The binder covers a mixed surface on its target, a nucleotidyl transferase of the AbiEii/AbiGii toxin family from Xanthomonadaceae. Strands present valines among charged side chains, while the adjoining helices and loops add tyrosines and many acidic groups. The 63-residue minibinder meets this surface mainly with its first and third helices.

Target sequence: MFSRPHHQRIETLLQGLDASFLADCGCYFAGGTAIALQLGEFRRSDDIDFVCASVEGYRRLREAVFAKGFEALAKRALPLLRPIRADQYGVRCVLGDAQAPVKFEIVREARIALTPGKERIGGVLLLSREDLFAEKLLANTDRGLDRSTLHRDLIDLLVMQMHWGPIPDAAWRKAREAYGESVDKALGQVSELLRQPARLRECLEAMDCDAGTRAALEAQLLGSH

Starting binder sequence: ENFEYRKRRLEFLWKRWYFMLGPHQEELRRLVNAVETLDQIDRLFERILRLKREEERKWYYGE

Modelled complex:
């Protein structure tokens, strides 16, 4: 069981999803919440993100949502604040209630090939570690410089390496095949922004990063200066 | 060299957030298809991210 109330709510929502249907469609739990929940809840994360690895699985998912709405994804009724919508690239809604909304999305991943992991949270199958790294490399390239993200994609990549070791060669290869040298350029640019002490501390505070992880990140990014 | 990867990234970004770009879809499609410089790509990247953030706020939080 998770210790943070909002992570407990996310786990309860995940338990209400049809894990077998999602896995059959090639949809795996991913993103910042999947990472935070695996890494000791080092920060607050509020969204449920799935990635869909299969063109045919995504078509099946979209058809089911068209026919049955959110019921296609659920094994029991869940609180639905915003109706589910599907297009060519994603399925989106808002779960929970007005005091604790949870953004829910499933995105068709067309940039890289994906594999599931071996672990589950709330019954749903996680994306593999290798591909969690690859997805974060791409996300940092897409949006890492956008200040409104709190640079959390790079922060997540650093914490992932603290727990799981270096970014795997296969994750680098996948990301670079998709985005070329922009992957490396974005990592450098965002790292420079986070080496500003006031900015790093503001970002870590805003994401409710725990004290131990905050200290480790400050040591790594700020060093002896 | 960097132009071709930057344009591919822009195309993935636009498609990823197609739903969120609603009334801007046709204009952005034309602009994305017509880019010729890195500066144009960067400006479209920023515009797409801004529009996505604005529409996402309305969609997810009821504004």
């Amino acid at each position: 069981m998770f210790s943070r109330p909002h992570h407990q709510r996310i786990e309860t929502l995940l338990q209400g999803l049809d894990a077998s249907f999602l896995a059959d469609c090639g949809c795996y739990f991913a993103g910042g919440t999947a990472i935070a929940l695996q890494l000791g809840e080092f920060r607050r994360s509020d969204d449920i993100d799935f990635v869909c690895a299969s063109v045919e699985g995504y078509r099946r998912l979209r058809e089911a949502v068209f026919a049955k709405g959110f019921e296609a994804l659920a094994k029991r009724a869940l609180p639905l604040l915003r109706p589910i919508r599907a297009d060519q690239y994603g399925v989106r809604c808002v779960l929970g209630d007005a005091q604790a909304p949870v953004k829910f999305e499933i995105v068709r991943e067309a940039r890289i090939a994906l594999t599931p992991g071996k672990e589950r949270i709330g019954g749903v199958l996680l994306l593999s570690r290798e591909d969690l790294f690859a997805e974060k490399l791409l996300a940092n390239t897409d949006r890492g410089l956008d200040r409104s993200t709190l640079h959390r994609d790079l922060i997540d990549l650093l914490v992932m390496q603290m727990h799981w070791g270096p970014i795997p060669d296969a994750a680098w290869r996948k990301a670079r095949e998709a985005y070329g040298e922009s992957v490396d350029k974005a990592l450098g640019q965002v790292s420079e922004l986070l080496r500003q002490p006031a900015r790093l501390r503001e970002c870590l505070e805003a994401m409710d990063c725990d004290a131990g992880t905050r200290a480790a990140l400050e040591a790594q990014l700020l060093g002896s200066h | 060299e960097n132009f071709e990867y930057r344009k591919r990234r822009l195309e993935f970004l636009w498609k990823r957030w197609y739903f969120m770009l609603g009334p801007h879809q046709e204009e952005l499609r034309r602009l994305v298809n017509a880019v010729e410089t890195l500066d144009q790509i960067d400006r479209l990247f920023e515009r797409i991210l801004r529009l996505k953030r604005e529409e996402e706020r309305k969609w997810y939080y009821g504004e």

Every structure and change in binding described here is a computed prediction, not an experimental observation. Each variant is built on the current lead, initially the starting binder, and compared with it.

## Variant 1: positions 16 and 61

R16->K with Y61->L leaves predicted binding essentially unchanged. In helix 1, lysine loses contact with target V107 but keeps the backbone hydrogen bond to target R92. In helix 3, position 61 trades a glancing contact with target P101 for a backbone hydrogen bond to target R82. Neither edit is kept.

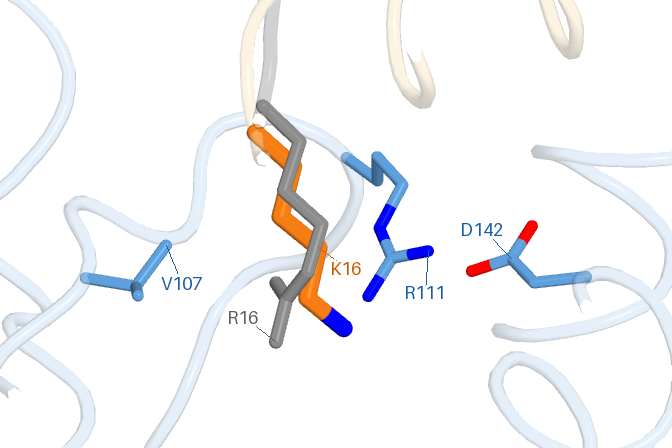
R16->K beside target V107, R111 and D142, with the old side chain gray, the new one orange and target residues blue. These views use one predicted model apiece and draw its polar contacts as dashes; the text counts only contacts that most of the models share.

## Variant 2: position 6

R6->A is predicted to be helpful. The helix 1 arginine sits near target K185, whereas alanine makes no lasting contact, so relief of charge repulsion is the likely benefit. Binder E1 also leaves the vicinity of target E181 and hydrogen-bonds to target S182. This variant becomes the current lead.

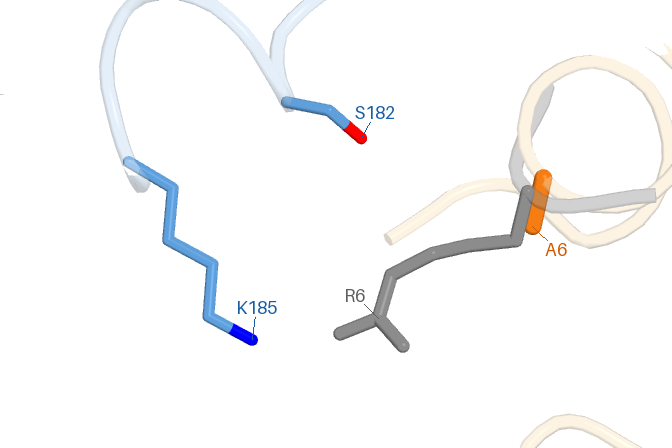
R6->A beside target S182 and K185.

## Variant 3: position 9

R9->K is predicted to diminish binding. From helix 1, arginine lies against target T141 and Y179, but lysine reaches only Y179, and binder E1 loses its hydrogen bond. Arginine's longer reach and broad tip probably fit better, and it stays.

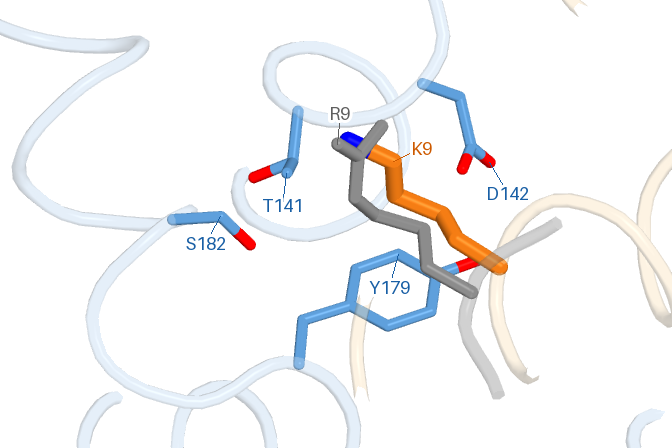
R9->K with target T141, D142, Y179 and S182.

## Variant 4: positions 15 and 20

Together, K15->E and M20->Q are predicted to be harmless. Position 15 rests against target Y89 with either charge. Farther along helix 1, glutamine preserves methionine's contact with target R92 and adds a hydrogen bond to it. With no net gain, the pair is set aside.

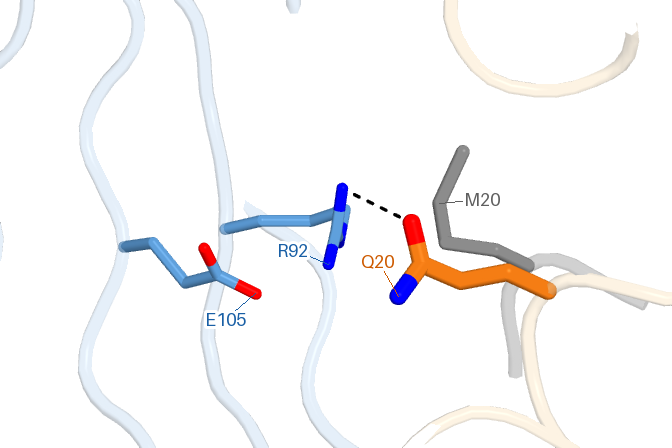
M20->Q beside target R92 and E105.

## Variant 5: position 16

With R16->E, predicted binding is reduced. Glutamate still touches target V107 and avoids the like-charge pairing with target R111, but it creates another with target D142. This spot seems to tolerate positive charge better than negative, so arginine remains.

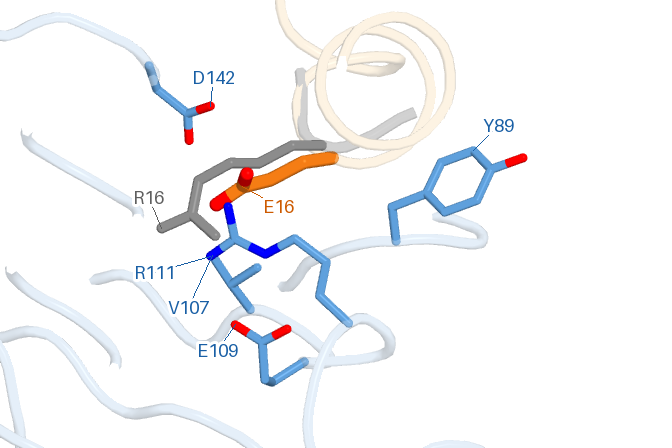
R16->E among target V107, E109, R111 and D142.

## Variant 6: position 12

F12->I is predicted to be harmful. The helix 1 phenylalanine lies over target A110 and R111, while isoleucine contacts target R111 and Y179. That shift alone does not explain the loss, and the edit is dropped.

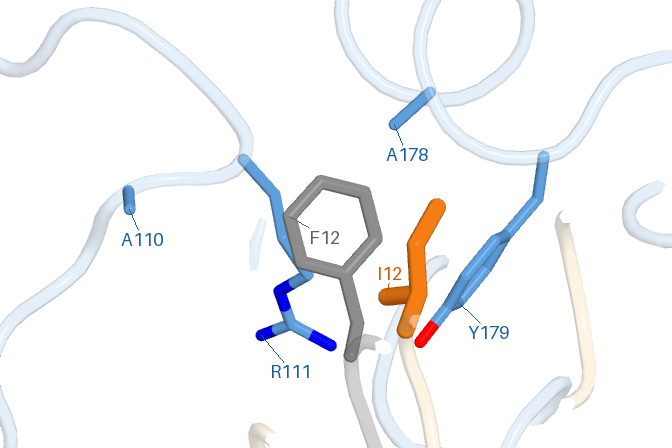
F12->I with target A110, R111 and Y179.

## Variant 7: positions 8 and 49

Combining R8->F with L49->Y is predicted to diminish binding. In helix 1, phenylalanine leans on target R111 and Y179, giving up arginine's charge and its hydrogen bonds to the backbone of target E177 and A178. In helix 3, tyrosine meets target R143 and D146 more fully than leucine does. Either edit could be responsible, and neither is kept.

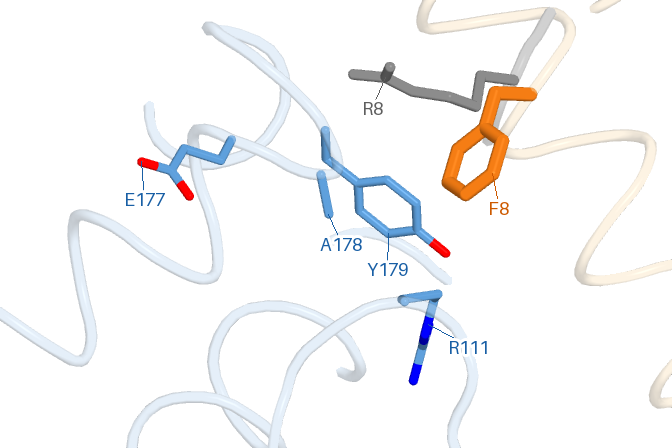
R8->F among target R111, E177, A178 and Y179.

## Variant 8: position 8

Predicted binding is about the same after R8->K. Lysine only grazes target A178, suggesting that arginine's hydrogen bonds are dispensable when a positive charge remains. The current lead stands.

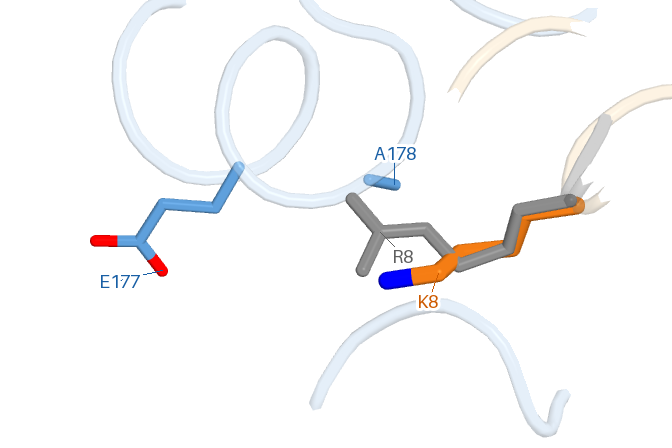
R8->K beside target E177 and A178.

## Variant 9: position 1

E1->V is predicted to be harmless. At the binder's terminal loop, valine loses the hydrogen bond to target S182 and merely brushes the surface. That bond apparently contributes little, and the edit is not adopted.

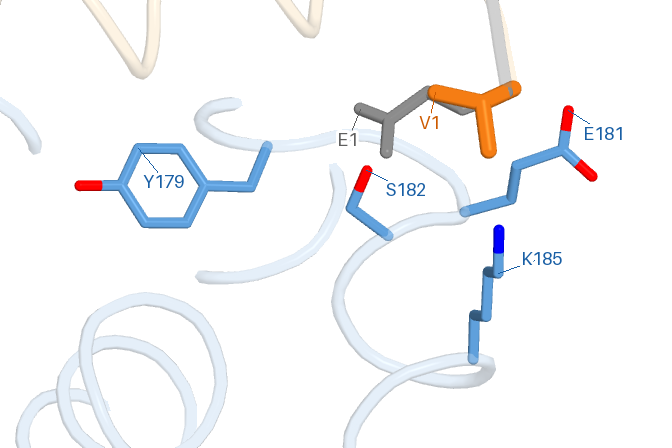
E1->V near target E181, S182 and K185.

## Variant 10: position 20

M20->Y is predicted to boost binding greatly. Tyrosine retains the contact with target R92 and adds a hydrogen bond to target E105, both strand residues. A rigid ring with a hydroxyl tip plausibly serves both partners at once. Binder W14 and W59 also gain contacts with target Y89 and R82, respectively. This variant becomes the current lead.

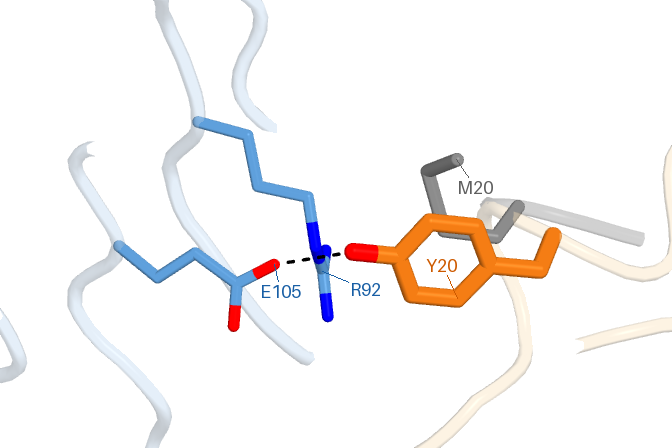
M20->Y beside target R92 and E105.

## Variant 11: position 49

L49->N makes no appreciable difference to predicted binding. Leucine skims target D142 and R143, whereas asparagine hydrogen-bonds to the backbone of D142. The bond may only repay the cost of displacing water, and leucine stays.

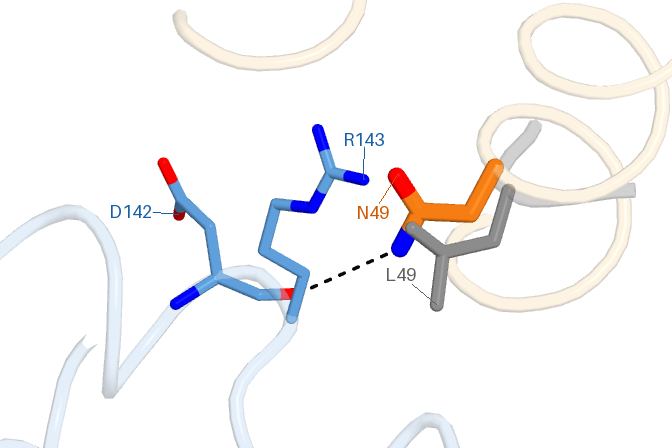
L49->N near target D142 and R143.

## Variant 12: position 13

With L13->N, predicted binding is effectively unchanged. The helix 1 leucine rests on target D142, while asparagine hydrogen-bonds to target D142 and Y179. Other contacts are gained in helix 3 and lost in helix 1, perhaps balancing out. The edit is not carried forward.

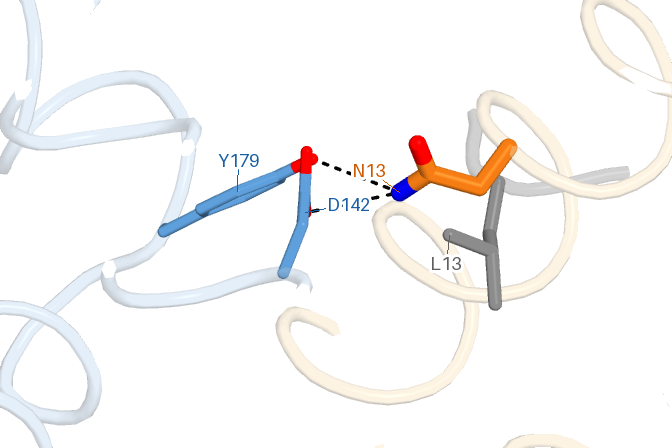
L13->N with target D142 and Y179.

## Variant 13: position 8

R8->E is predicted to be harmful. Glutamate loses the hydrogen bond to the backbone of target E177 and scarcely reaches target A178. Lysine is similarly detached without penalty, so the likely problem is charge reversal near the acidic E177. Arginine is retained.

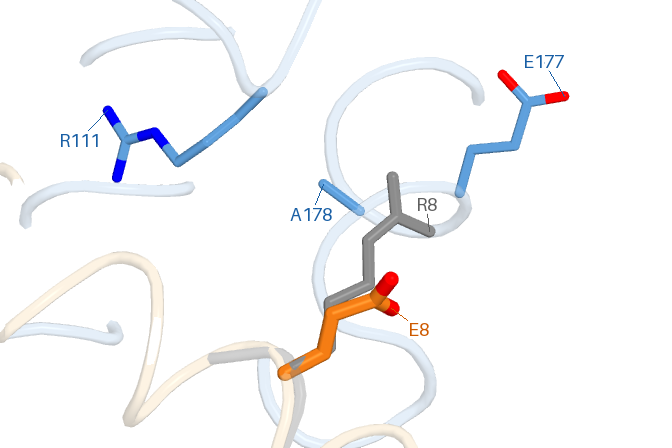
R8->E near target R111, E177 and A178.

## Variant 14: positions 17 and 60

After W17->Y and Y60->V, predicted binding is improved. In helix 1, position 17 largely withdraws from target R143. In helix 3, valine gives up a hydrogen bond to target E105 but adds target P101 to its contacts with V94 and K103. Its neighbors W59 and Y61 gain contacts with target K103 and P101, respectively. A compact side chain may let this helix end settle more snugly, although neither edit is tested alone. Both enter the current lead.

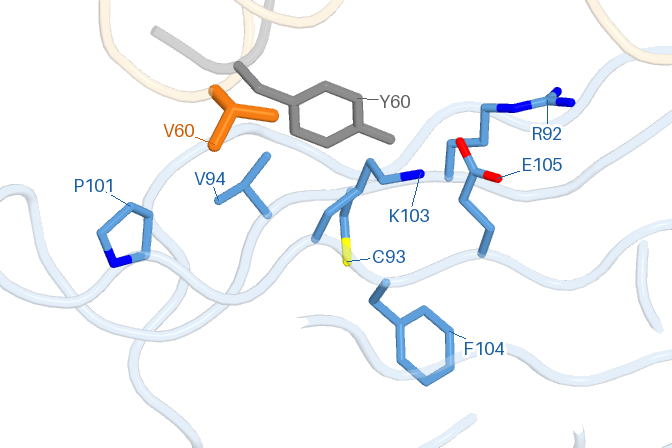
Y60->V among target V94, P101, K103 and E105.

## Variant 15: positions 5 and 60

Y5->T paired with V60->E is predicted to diminish binding. The helix 1 tyrosine spans target A178, Y179 and G180, while threonine touches only Y179. Glutamate loses valine's contacts with target V94 and K103 and brings negative charge near target D47. Both changes look costly, but their effects cannot be separated. Neither is kept.

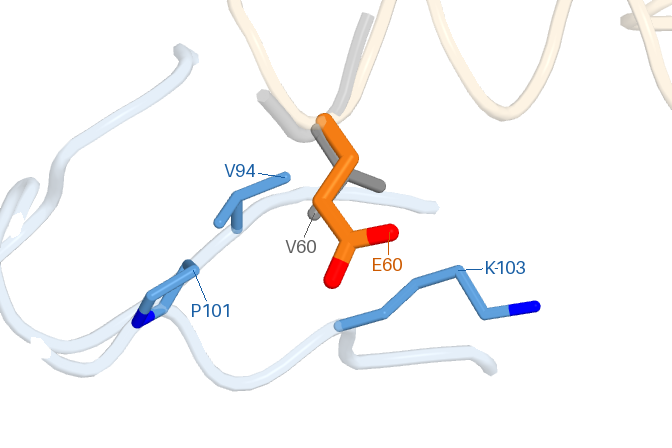
V60->E with target V94, P101 and K103.

## Variant 16: positions 12 and 20

With F12->W and Y20->R, predicted binding is sharply reduced. Tryptophan contacts target V107 instead of A110 while staying against R111. Arginine forms a salt bridge with target E105 but presses its positive charge close to target R92. That repulsion, tryptophan's bulk, or both could explain the loss. The current lead stands.

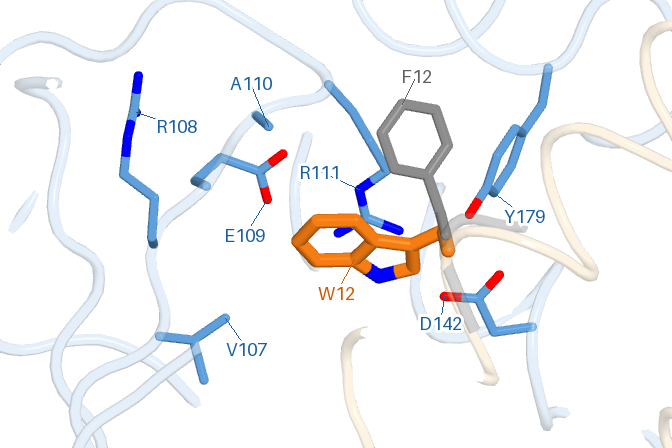
F12->W among target V107, A110 and R111.

## Variant 17: position 12

F12->N is predicted to be harmless. Asparagine contacts target R111 and Y179, just as isoleucine does, so the contacts do not explain their different outcomes. An aromatic ring appears unnecessary here, though phenylalanine stays.

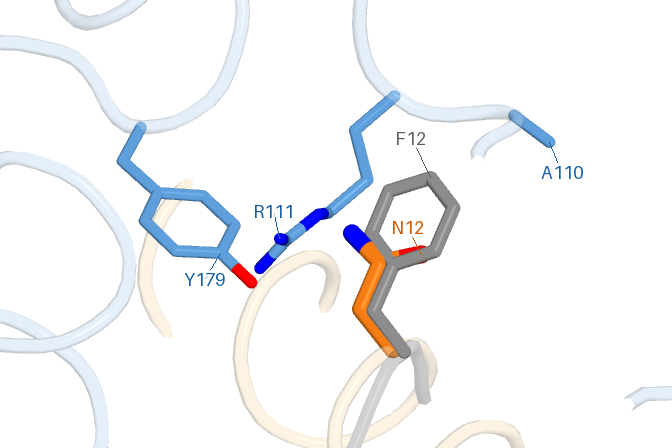
F12->N with target A110, R111 and Y179.

## Variant 18: position 53

R53->S leaves predicted binding about the same. In helix 3, serine gives up a salt bridge with target D146 and a hydrogen bond to target S148. Competition from water may make those links worth little. The edit is not adopted.

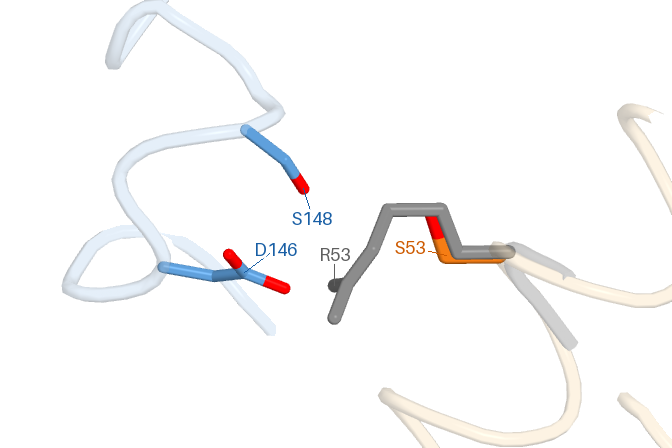
R53->S beside target D146 and S148.

## The resulting design

The best design overall is variant 14, which carries R6->A, W17->Y, M20->Y and Y60->V. Its predicted binding is greatly improved over the start, and its interface is modelled with confidence.

Final binder sequence: ENFEYAKRRLEFLWKRYYFYLGPHQEELRRLVNAVETLDQIDRLFERILRLKREEERKWVYGE

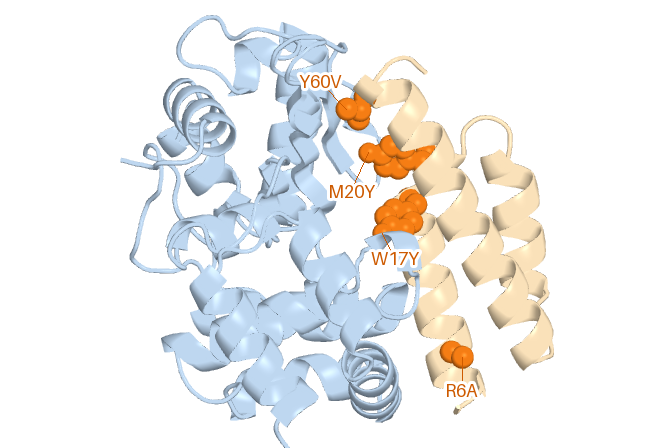
The final complex, with the target pale blue, the binder pale orange and side chains that differ from the start as orange spheres.

In helix 1, the predictions most clearly favor tyrosine at position 20, spanning target R92 and E105. They also favor arginine at 9, positive charge at 8 and 16, and a small neutral residue at 6, near target K185. Position 12 accepts phenylalanine or asparagine. Binder Y5, Y18 and F19 supply further aromatic contacts, although their individual worth is untested.

In helix 3, W59, V60 and Y61 cover the patch around target V94, P101 and K103, with the compact, nonpolar V60 favored in combination with Y17. Positions 1, 13, 49 and 53 appear more forgiving, and an extra hydrogen bond need not improve predicted binding. The predictions argue against glutamate at 8 or 16, arginine at 6, lysine at 9 and isoleucine at 12. They also disfavor T5 with E60, and especially W12 with R20, though only as pairs.